Client: What is the most distinctive residue of the site on this Lachnospiraceae metallophosphoesterase?

Consultant: A loop proline, whose ring offers a small nonpolar surface between an arginine and a phenylalanine. Beside that loop runs a helix with both charged and nonpolar side chains.

Client: The target sequence is MNFYIADMHFGHKNVIRYDNRPFDSIEEMDKAMITLWNETVGDNDVVYILGDFSWYKEEKTAFILGCLKGHKVLIRGNHDHISPKVARHFERICEYAEIKDGEEKVVMSHYPMPFWNGQHRNSIHLYGHVHNSHQYNYCLSIEKELRQLQDIPMRMFNVGCMMTYMNYMPRTLNEILESKGGTEDGQK

The starting minibinder, 92 residues long, is MAERVAGSDPIAVFRAFFRRNVPGSAGKGDGAALLDRVRTDDPEVLAILAEARAILDMQDDADSPEGRRRLFRAQLKILESPRYRRLFRRPR

Predicted complex (target, then binder):
Amino acid sequence: MNFYIADMHFGHKNVIRYDNRPFDSIEEMDKAMITLWNETVGDNDVVYILGDFSWYKEEKTAFILGCLKGHKVLIRGNHDHISPKVARHFERICEYAEIKDGEEKVVMSHYPMPFWNGQHRNSIHLYGHVHNSHQYNYCLSIEKELRQLQDIPMRMFNVGCMMTYMNYMPRTLNEILESKGGTEDGQK
Amino acid sequence: MAERVAGSDPIAVFRAFFRRNVPGSAGKGDGAALLDRVRTDDPEVLAILAEARAILDMQDDADSPEGRRRLFRAQLKILESPRYRRLFRRPR
Repeated sequence: MNFYIADMHFGHKNVIRYDNRPFDSIEEMDKAMITLWNETVGDNDVVYILGDFSWYKEEKTAFILGCLKGHKVLIRGNHDHISPKVARHFERICEYAEIKDGEEKVVMSHYPMPFWNGQHRNSIHLYGHVHNSHQYNYCLSIEKELRQLQDIPMRMFNVGCMMTYMNYMPRTLNEILESKGGTEDGQK
Repeated sequence: MAERVAGSDPIAVFRAFFRRNVPGSAGKGDGAALLDRVRTDDPEVLAILAEARAILDMQDDADSPEGRRRLFRAQLKILESPRYRRLFRRPR
């Protein structure tokens, strides 16, 4: 089964405040995300990580990756520093990926894209980077405008772990598509 | 789906419940219906079931940041408990 998540920021104290994450410390946040991942993901599942995984140095990042179940694919973000010790935990490392998930084509990058391959055939774009920030609100505004004025299919979804529908755990495509929330997740 | 929820399989039901019963109004789905599928005499399973039903009672609070934090911590307390971890590691 395929799972998706972005922007976990393991070890990043300031992200707790920036995203208004429901944790009092790095230790609480990291433990919670590991627990939720391992409750959700089985050993034969594949998790696509759409970047900004860890703020730790390579040793602790590799240790955390070893604690997480499943096969892992990294779509690199701007803060992903990949040493050989970290790289061996990933089945694949790339900047961009296209996969088939059931009947859906899924196009992944760390950054949001307003146009992507197969968009006019209703392919799905998954992204991260913007968290629940003001930039996320701009993504929603662009999506609305393109849908209304140009009648362009805009099946794009933020899979940052701080999205209400993600709730700090990897999600299946069906769970992401069934979400009706997220439009109120951006900071005002 | 590789992990289908079976009617009386408590492990599959609890995994489905905690994946779908997220804080806030989003993900409120059929959480009660999932828990109703569990038919058991096992006192450890019954204790977890009672704790999971208490999570459902907290859902109305999840629309505030403070309520979301309380609900999230209550869920994690169950998932990290020795009782739950013993059940999760039992042979199928």

How do they meet?

Consultant: Every structure and outcome here is a computed prediction, untested by experiment. The binder's helix 4 makes most of the contact. Its F72 lies against the target's P22, the proline I mean, and against F23, L36, N167 and Y168. Its R73 pairs with the target's D24 and E28, while L76, L79 and E80 follow the target helix from K31 to E39. From helix 5, Y84 and F88 reach E39, and from helix 1, R19 meets the target's R171 and E175.

Client: Substitutions are always in the binder, and each design is compared with the best so far, the incumbent. F18L+R68H: keep or toss, binding-wise?

Consultant: Toss; predicted binding worsens greatly. F18 only grazes the target's M169, and R68 in helix 4 has no stable partner, yet the variant cannot be placed on the target with confidence. Those contacts don't explain the loss, and neither substitution can be blamed individually.

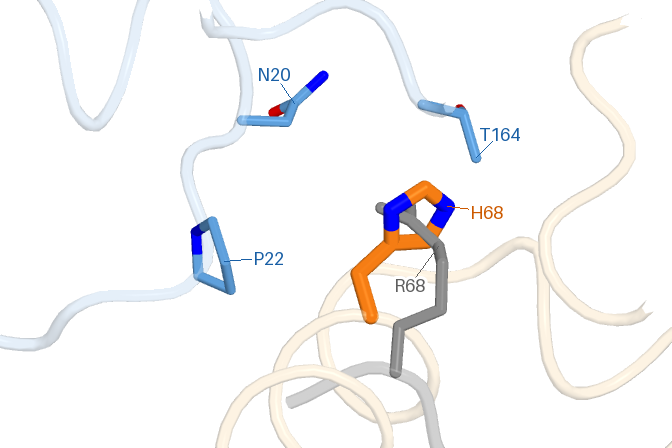
R68H near the target's N20, P22 and T164, with the old side chain gray, the new one orange and target residues blue. These views use one predicted model apiece and draw its polar contacts as dashes; only those that persist from model to model count as bonds in the text.

Client: Does R73Y bring about stronger binding than the incumbent's?

Consultant: No, predicted binding weakens. Arginine forms salt bridges with the target's D24 and E28, whereas tyrosine offers just a hydrogen bond to E28. The binder's R69 takes up D24, but its Y84 loses E39. This acidic patch probably prefers a positive charge to a neutral ring.

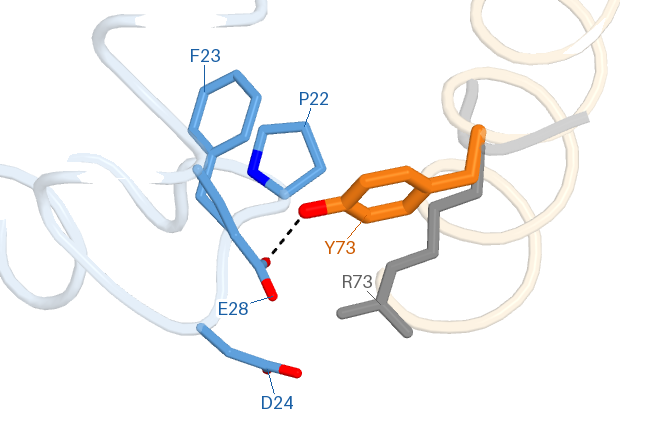
R73Y with the target's P22, F23, D24 and E28.

Client: Which better describes P65L, a stronger binder or a weaker one?

Consultant: A stronger one, as modelled, so it becomes the incumbent. The proline, early in helix 4, merely brushes the target's N20; leucine reaches P22 and plausibly helps by covering its nonpolar ring. Further along, R69 gains a salt bridge to the target's D24, R73 settles against E28 and L76 against T35, although F88 leaves E39.

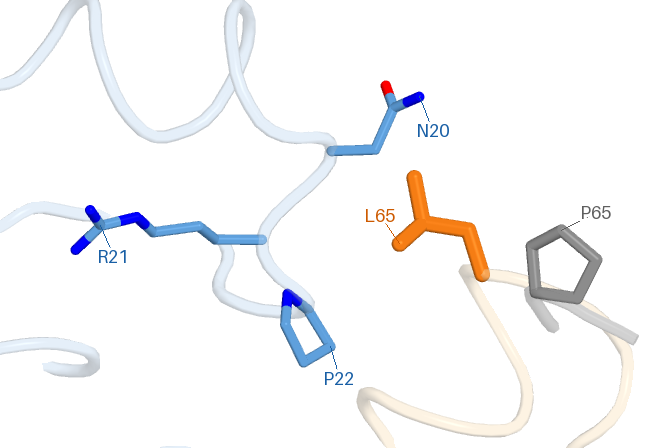
P65L with the target's N20, R21 and P22.

Client: Building on P65L, tell me whether L79I improves affinity.

Consultant: No, predicted affinity is about steady, and leucine stays. Leucine rests on the target's T35 and E39, isoleucine on E39 alone. A nonpolar side chain of the same size seems to serve despite its different branching.

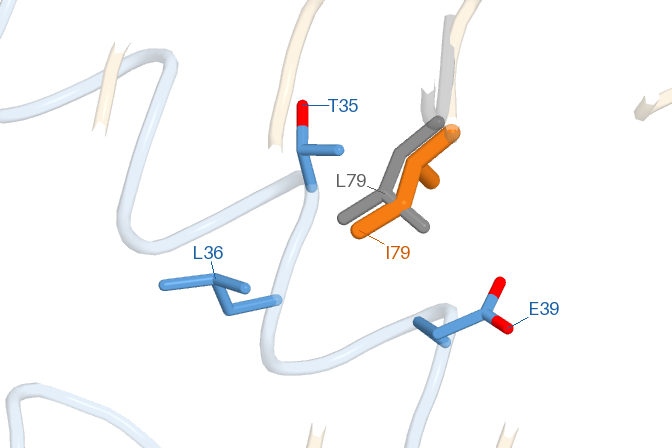
L79I with the target's T35, L36 and E39.

Client: Would E80W leave the binder binding any differently?

Consultant: Yes, more weakly in the prediction. Tryptophan lies against the target's K31 and T35 and still hydrogen-bonds to T35, but it cannot make glutamate's salt bridge to K31. I infer that extra bulk is a poor trade for that charge pair.

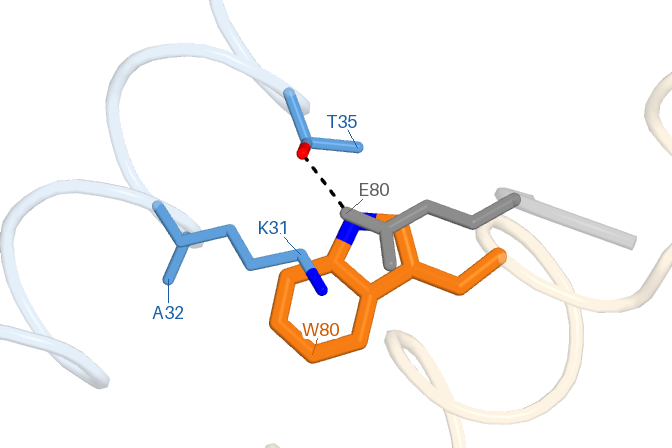
E80W with the target's K31, A32 and T35.

Client: N21L: keep or toss?

Consultant: Either; computed binding is essentially unaffected, so the incumbent stands. This loop asparagine hydrogen-bonds to the target's S179 and the backbone of Y165. Leucine gives those up, and a backbone hydrogen bond to N167 appears instead. The asparagine's polar contacts therefore look dispensable.

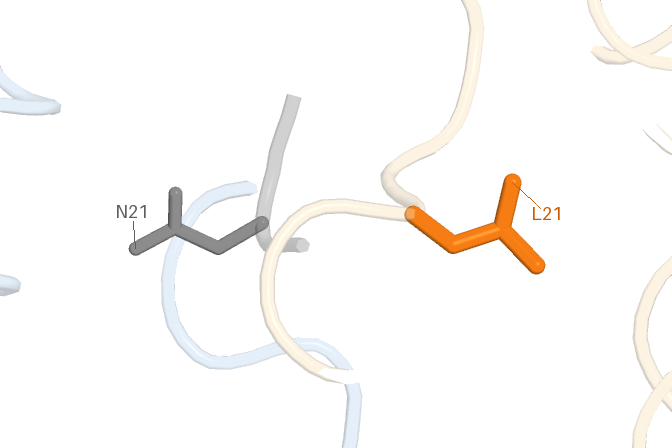
N21L, with the old binder laid onto the new pose and no target residue close enough to draw.

Client: Does L79S bring about stronger binding?

Consultant: No, binding is predicted to weaken. Serine hydrogen-bonds to the target's E39 but gives up leucine's packing against T35 and E39, and the neighbouring E80 also sits less snugly on T35. Since isoleucine is tolerated, nonpolar bulk here appears worth more than an exposed hydrogen bond that water could equally supply.

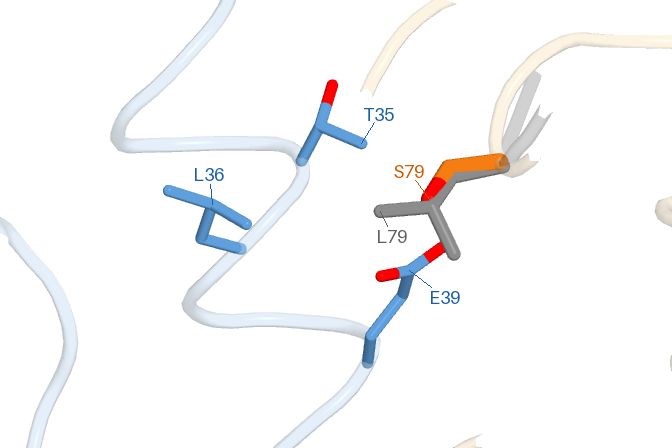
L79S with the target's T35, L36 and E39.

Client: Is L76M+L79W a stronger binder than the incumbent, or a weaker one?

Consultant: A weaker one, by prediction. Methionine keeps leucine's contacts with the target's A32 and T35, while tryptophan shifts from T35 and E39 to T35 and L36. The binder's E80 loses its hold on T35, and although its R85 gains a salt bridge to E39, its R90 comes near the target's like-charged K69. The large ring may disturb the fit, but the two substitutions can't be separated.

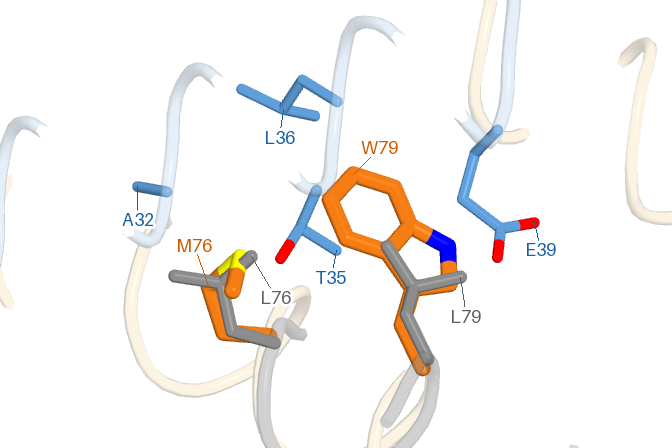
L76M+L79W with the target's A32, T35, L36 and E39.

Client: Tell me whether N21Q improves affinity.

Consultant: No, expected affinity holds roughly level, and it isn't carried forward. The contacts with the target's Y165 and S179 give way to backbone hydrogen bonds with N167 and R171. Nearby, the binder's R19 trades a hydrogen bond to T40 for contact with F3. With leucine also tolerated, position 21 seems undemanding about its side chain.

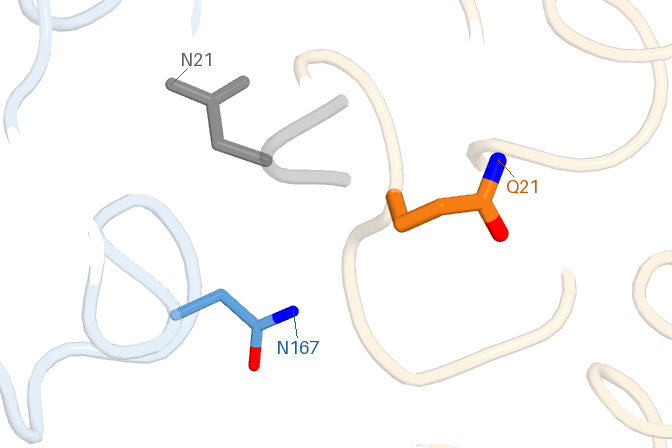
N21Q with the target's N167, the old binder laid onto the new pose.

Client: Would R69A+R73K bind any differently?

Consultant: Yes, far more weakly, as modelled. Alanine still touches the target's P22 but loses the salt bridge to D24. Lysine keeps the bridges to D24 and E28, though not arginine's packing on E28. Removing a positive charge beside the acidic patch is a likely cause, but lysine may share the blame.

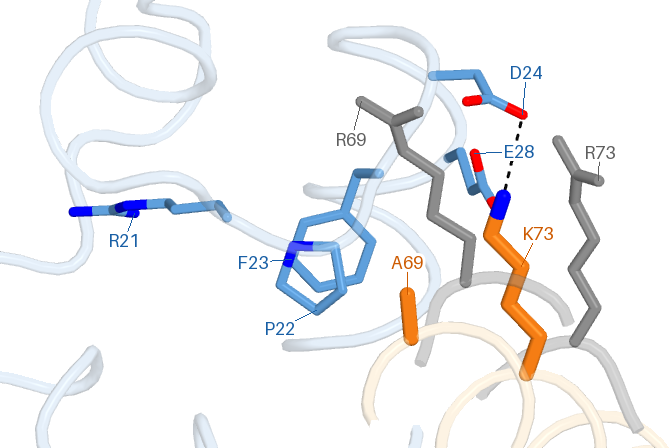
R69A+R73K with the target's R21, P22, F23, D24 and E28.

Client: Y84N: keep or toss?

Consultant: Toss; predicted binding worsens. In the incumbent this helix 5 tyrosine only skims the target's E39, and the shorter asparagine has no lasting contact at all. So small a change hardly explains the drop; the ring may also help support the binder's own structure.

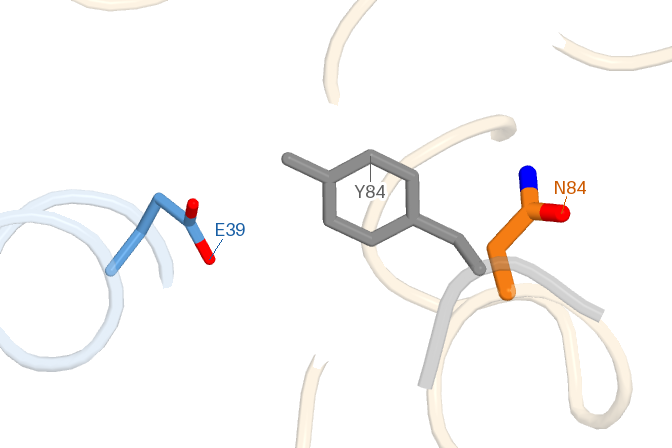
Y84N with the target's E39.

Client: Does R69P bring about stronger binding?

Consultant: No, computed binding weakens sharply. Contact with the target's P22 survives, but the salt bridge to D24 goes. Further along helix 4, R73, L76 and L79 lose packing against the target's E28, T35 and E39 respectively. Proline lacks the backbone NH that a helix needs, so distortion may compound the loss of charge.

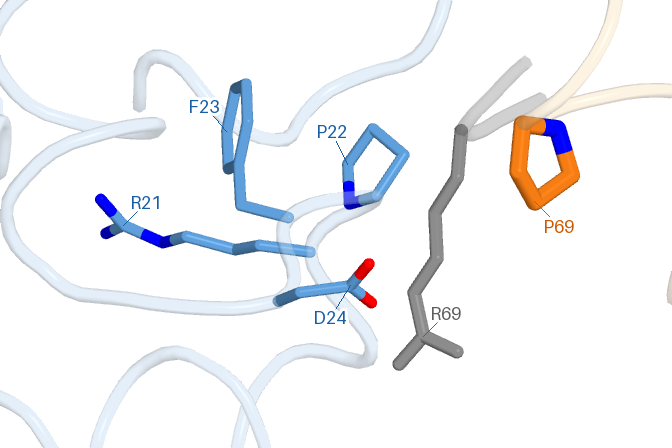
R69P with the target's R21, P22, F23 and D24.

Client: Which describes R68K+L79M, stronger or weaker?

Consultant: Weaker, in the prediction. R68 rests on the target's P22 in the incumbent, and lysine scarcely reaches it. Methionine keeps T35 and E39 and adds L36, so a wider reach is no guarantee of improvement. Thinner cover over P22 or methionine's flexibility could be responsible; this pair doesn't tell us which.

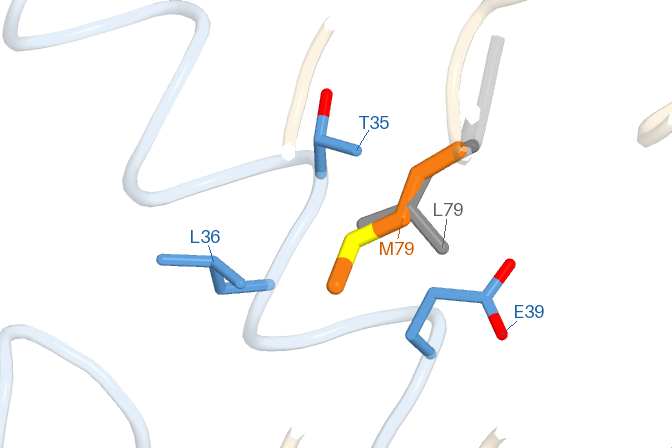
L79M with the target's T35, L36 and E39.

Client: Tell me whether E80P improves affinity.

Consultant: No, predicted affinity drops steeply, and no reliable bound arrangement emerges. Glutamate supplies a salt bridge to the target's K31 and a hydrogen bond to T35. Proline can make neither, and it probably disrupts helix 4 too, which would explain why it fares worse than tryptophan.

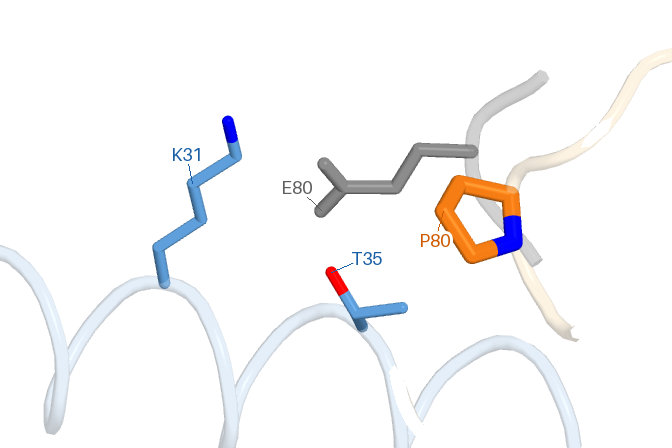
E80P with the target's K31 and T35.

Client: Would L71Y+Q75K bind any differently?

Consultant: Yes, more strongly, as modelled, and both join P65L in the incumbent. Neither original helix 4 residue has a consistent target contact. Tyrosine now just reaches the target's N167, and lysine lies against L36, presumably using the nonpolar stem of its side chain. The binder's R68 gains a hydrogen bond to the backbone of N20, V22 settles on N167, and R19 swaps T40 for F3. The benefit may come from this broader fit, and it can't be assigned to either substitution alone.

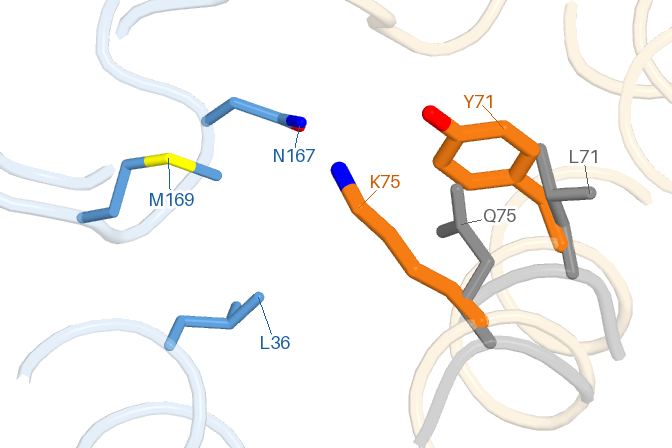
L71Y+Q75K with the target's L36, N167 and M169.

Client: On that background, L76I: keep or toss?

Consultant: Either; predicted binding hardly moves, so leucine remains. Both side chains lie against the target's A32, T35 and L36. This largely nonpolar patch apparently accepts either shape.

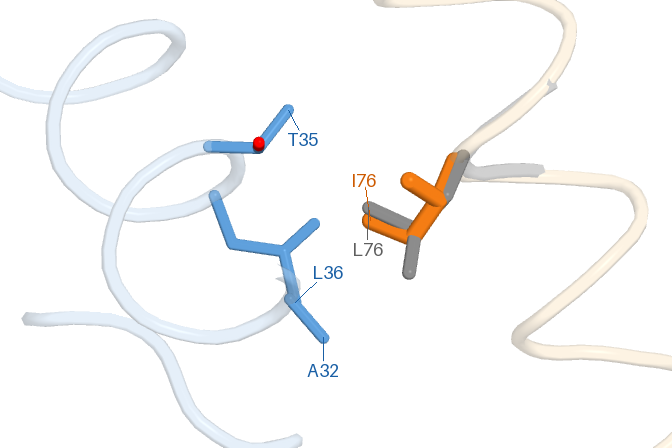
L76I with the target's A32, T35 and L36.

Client: Does V22A bring about stronger binding?

Consultant: No, modelled binding weakens. The binder's loop valine sits against the target's N167, which alanine barely reaches. Also lost are N21's backbone hydrogen bond to N167, R19's contact with F3 and K75's with L36. Valine's bulk may help seat the loop and its surroundings.

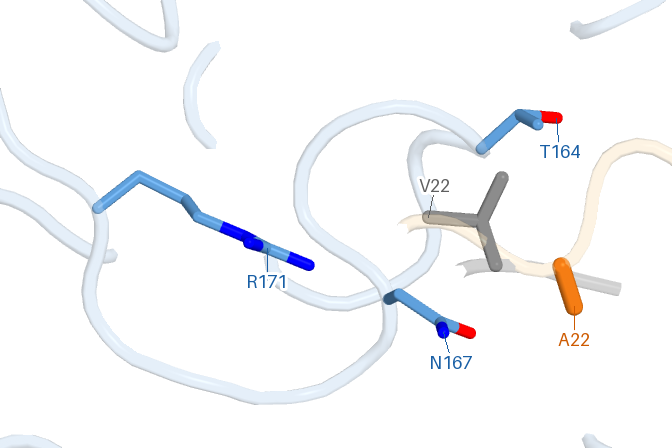
V22A with the target's T164, N167 and R171.

Client: Is A54R a stronger binder or a weaker one?

Consultant: Neither; it is predicted to bind about equivalently, and alanine stays. Position 54, in helix 3, has no persistent target contact with either residue, so the new charge finds no partner there. K75 slips off the target's L36 and L79 off T35 without evident cost, which cautions against leaning on any single contact.

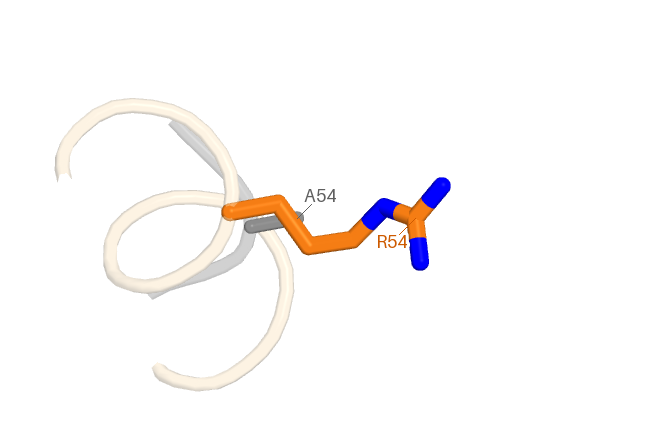
A54R, with no target residue close enough to draw.

Client: Which design is best overall?

Consultant: P65L+L71Y+Q75K, predicted to bind far better than the start, with a confidently modelled interface. Its sequence is MAERVAGSDPIAVFRAFFRRNVPGSAGKGDGAALLDRVRTDDPEVLAILAEARAILDMQDDADSLEGRRRYFRAKLKILESPRYRRLFRRPR

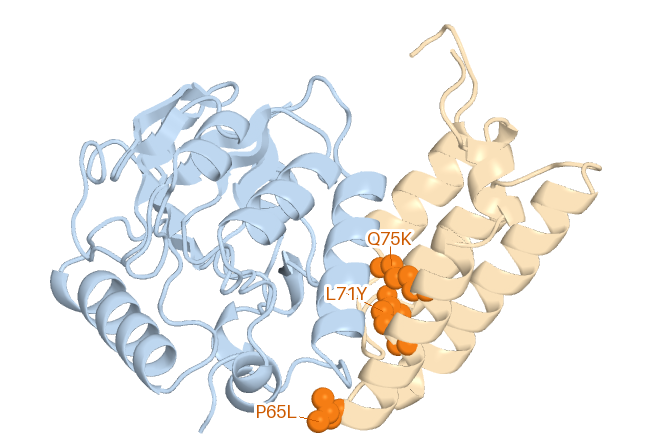
The whole final complex, with the target pale blue, the binder pale orange and side chains that differ from the start as orange spheres.

Client: What does this target want from a binder?

Consultant: The predictions favor an unbroken helix 4 whose chemistry matches each patch it crosses. Around the target's P22, they favor cover from the binder's L65, R68 and F72, though F72 itself is never varied here. Opposite the target's D24 and E28 they favor positive charge, with arginine at 69 and 73, and opposite K31 and T35, glutamate at 80.

Along the target's A32, T35, L36 and E39, medium nonpolar side chains suit positions 76 and 79, leucine or isoleucine alike. Y71 and K75 are favored as a pair. At the edges, the predictions prefer valine at 22 against the target's N167 and tyrosine at 84 near E39, while 21 and 54 tolerate the substitutions tried.

They disfavor proline at 69 or 80, trading the charged residues at 73 or 80 for aromatic rings, and shrinking the side chains at 22, 79 or 84.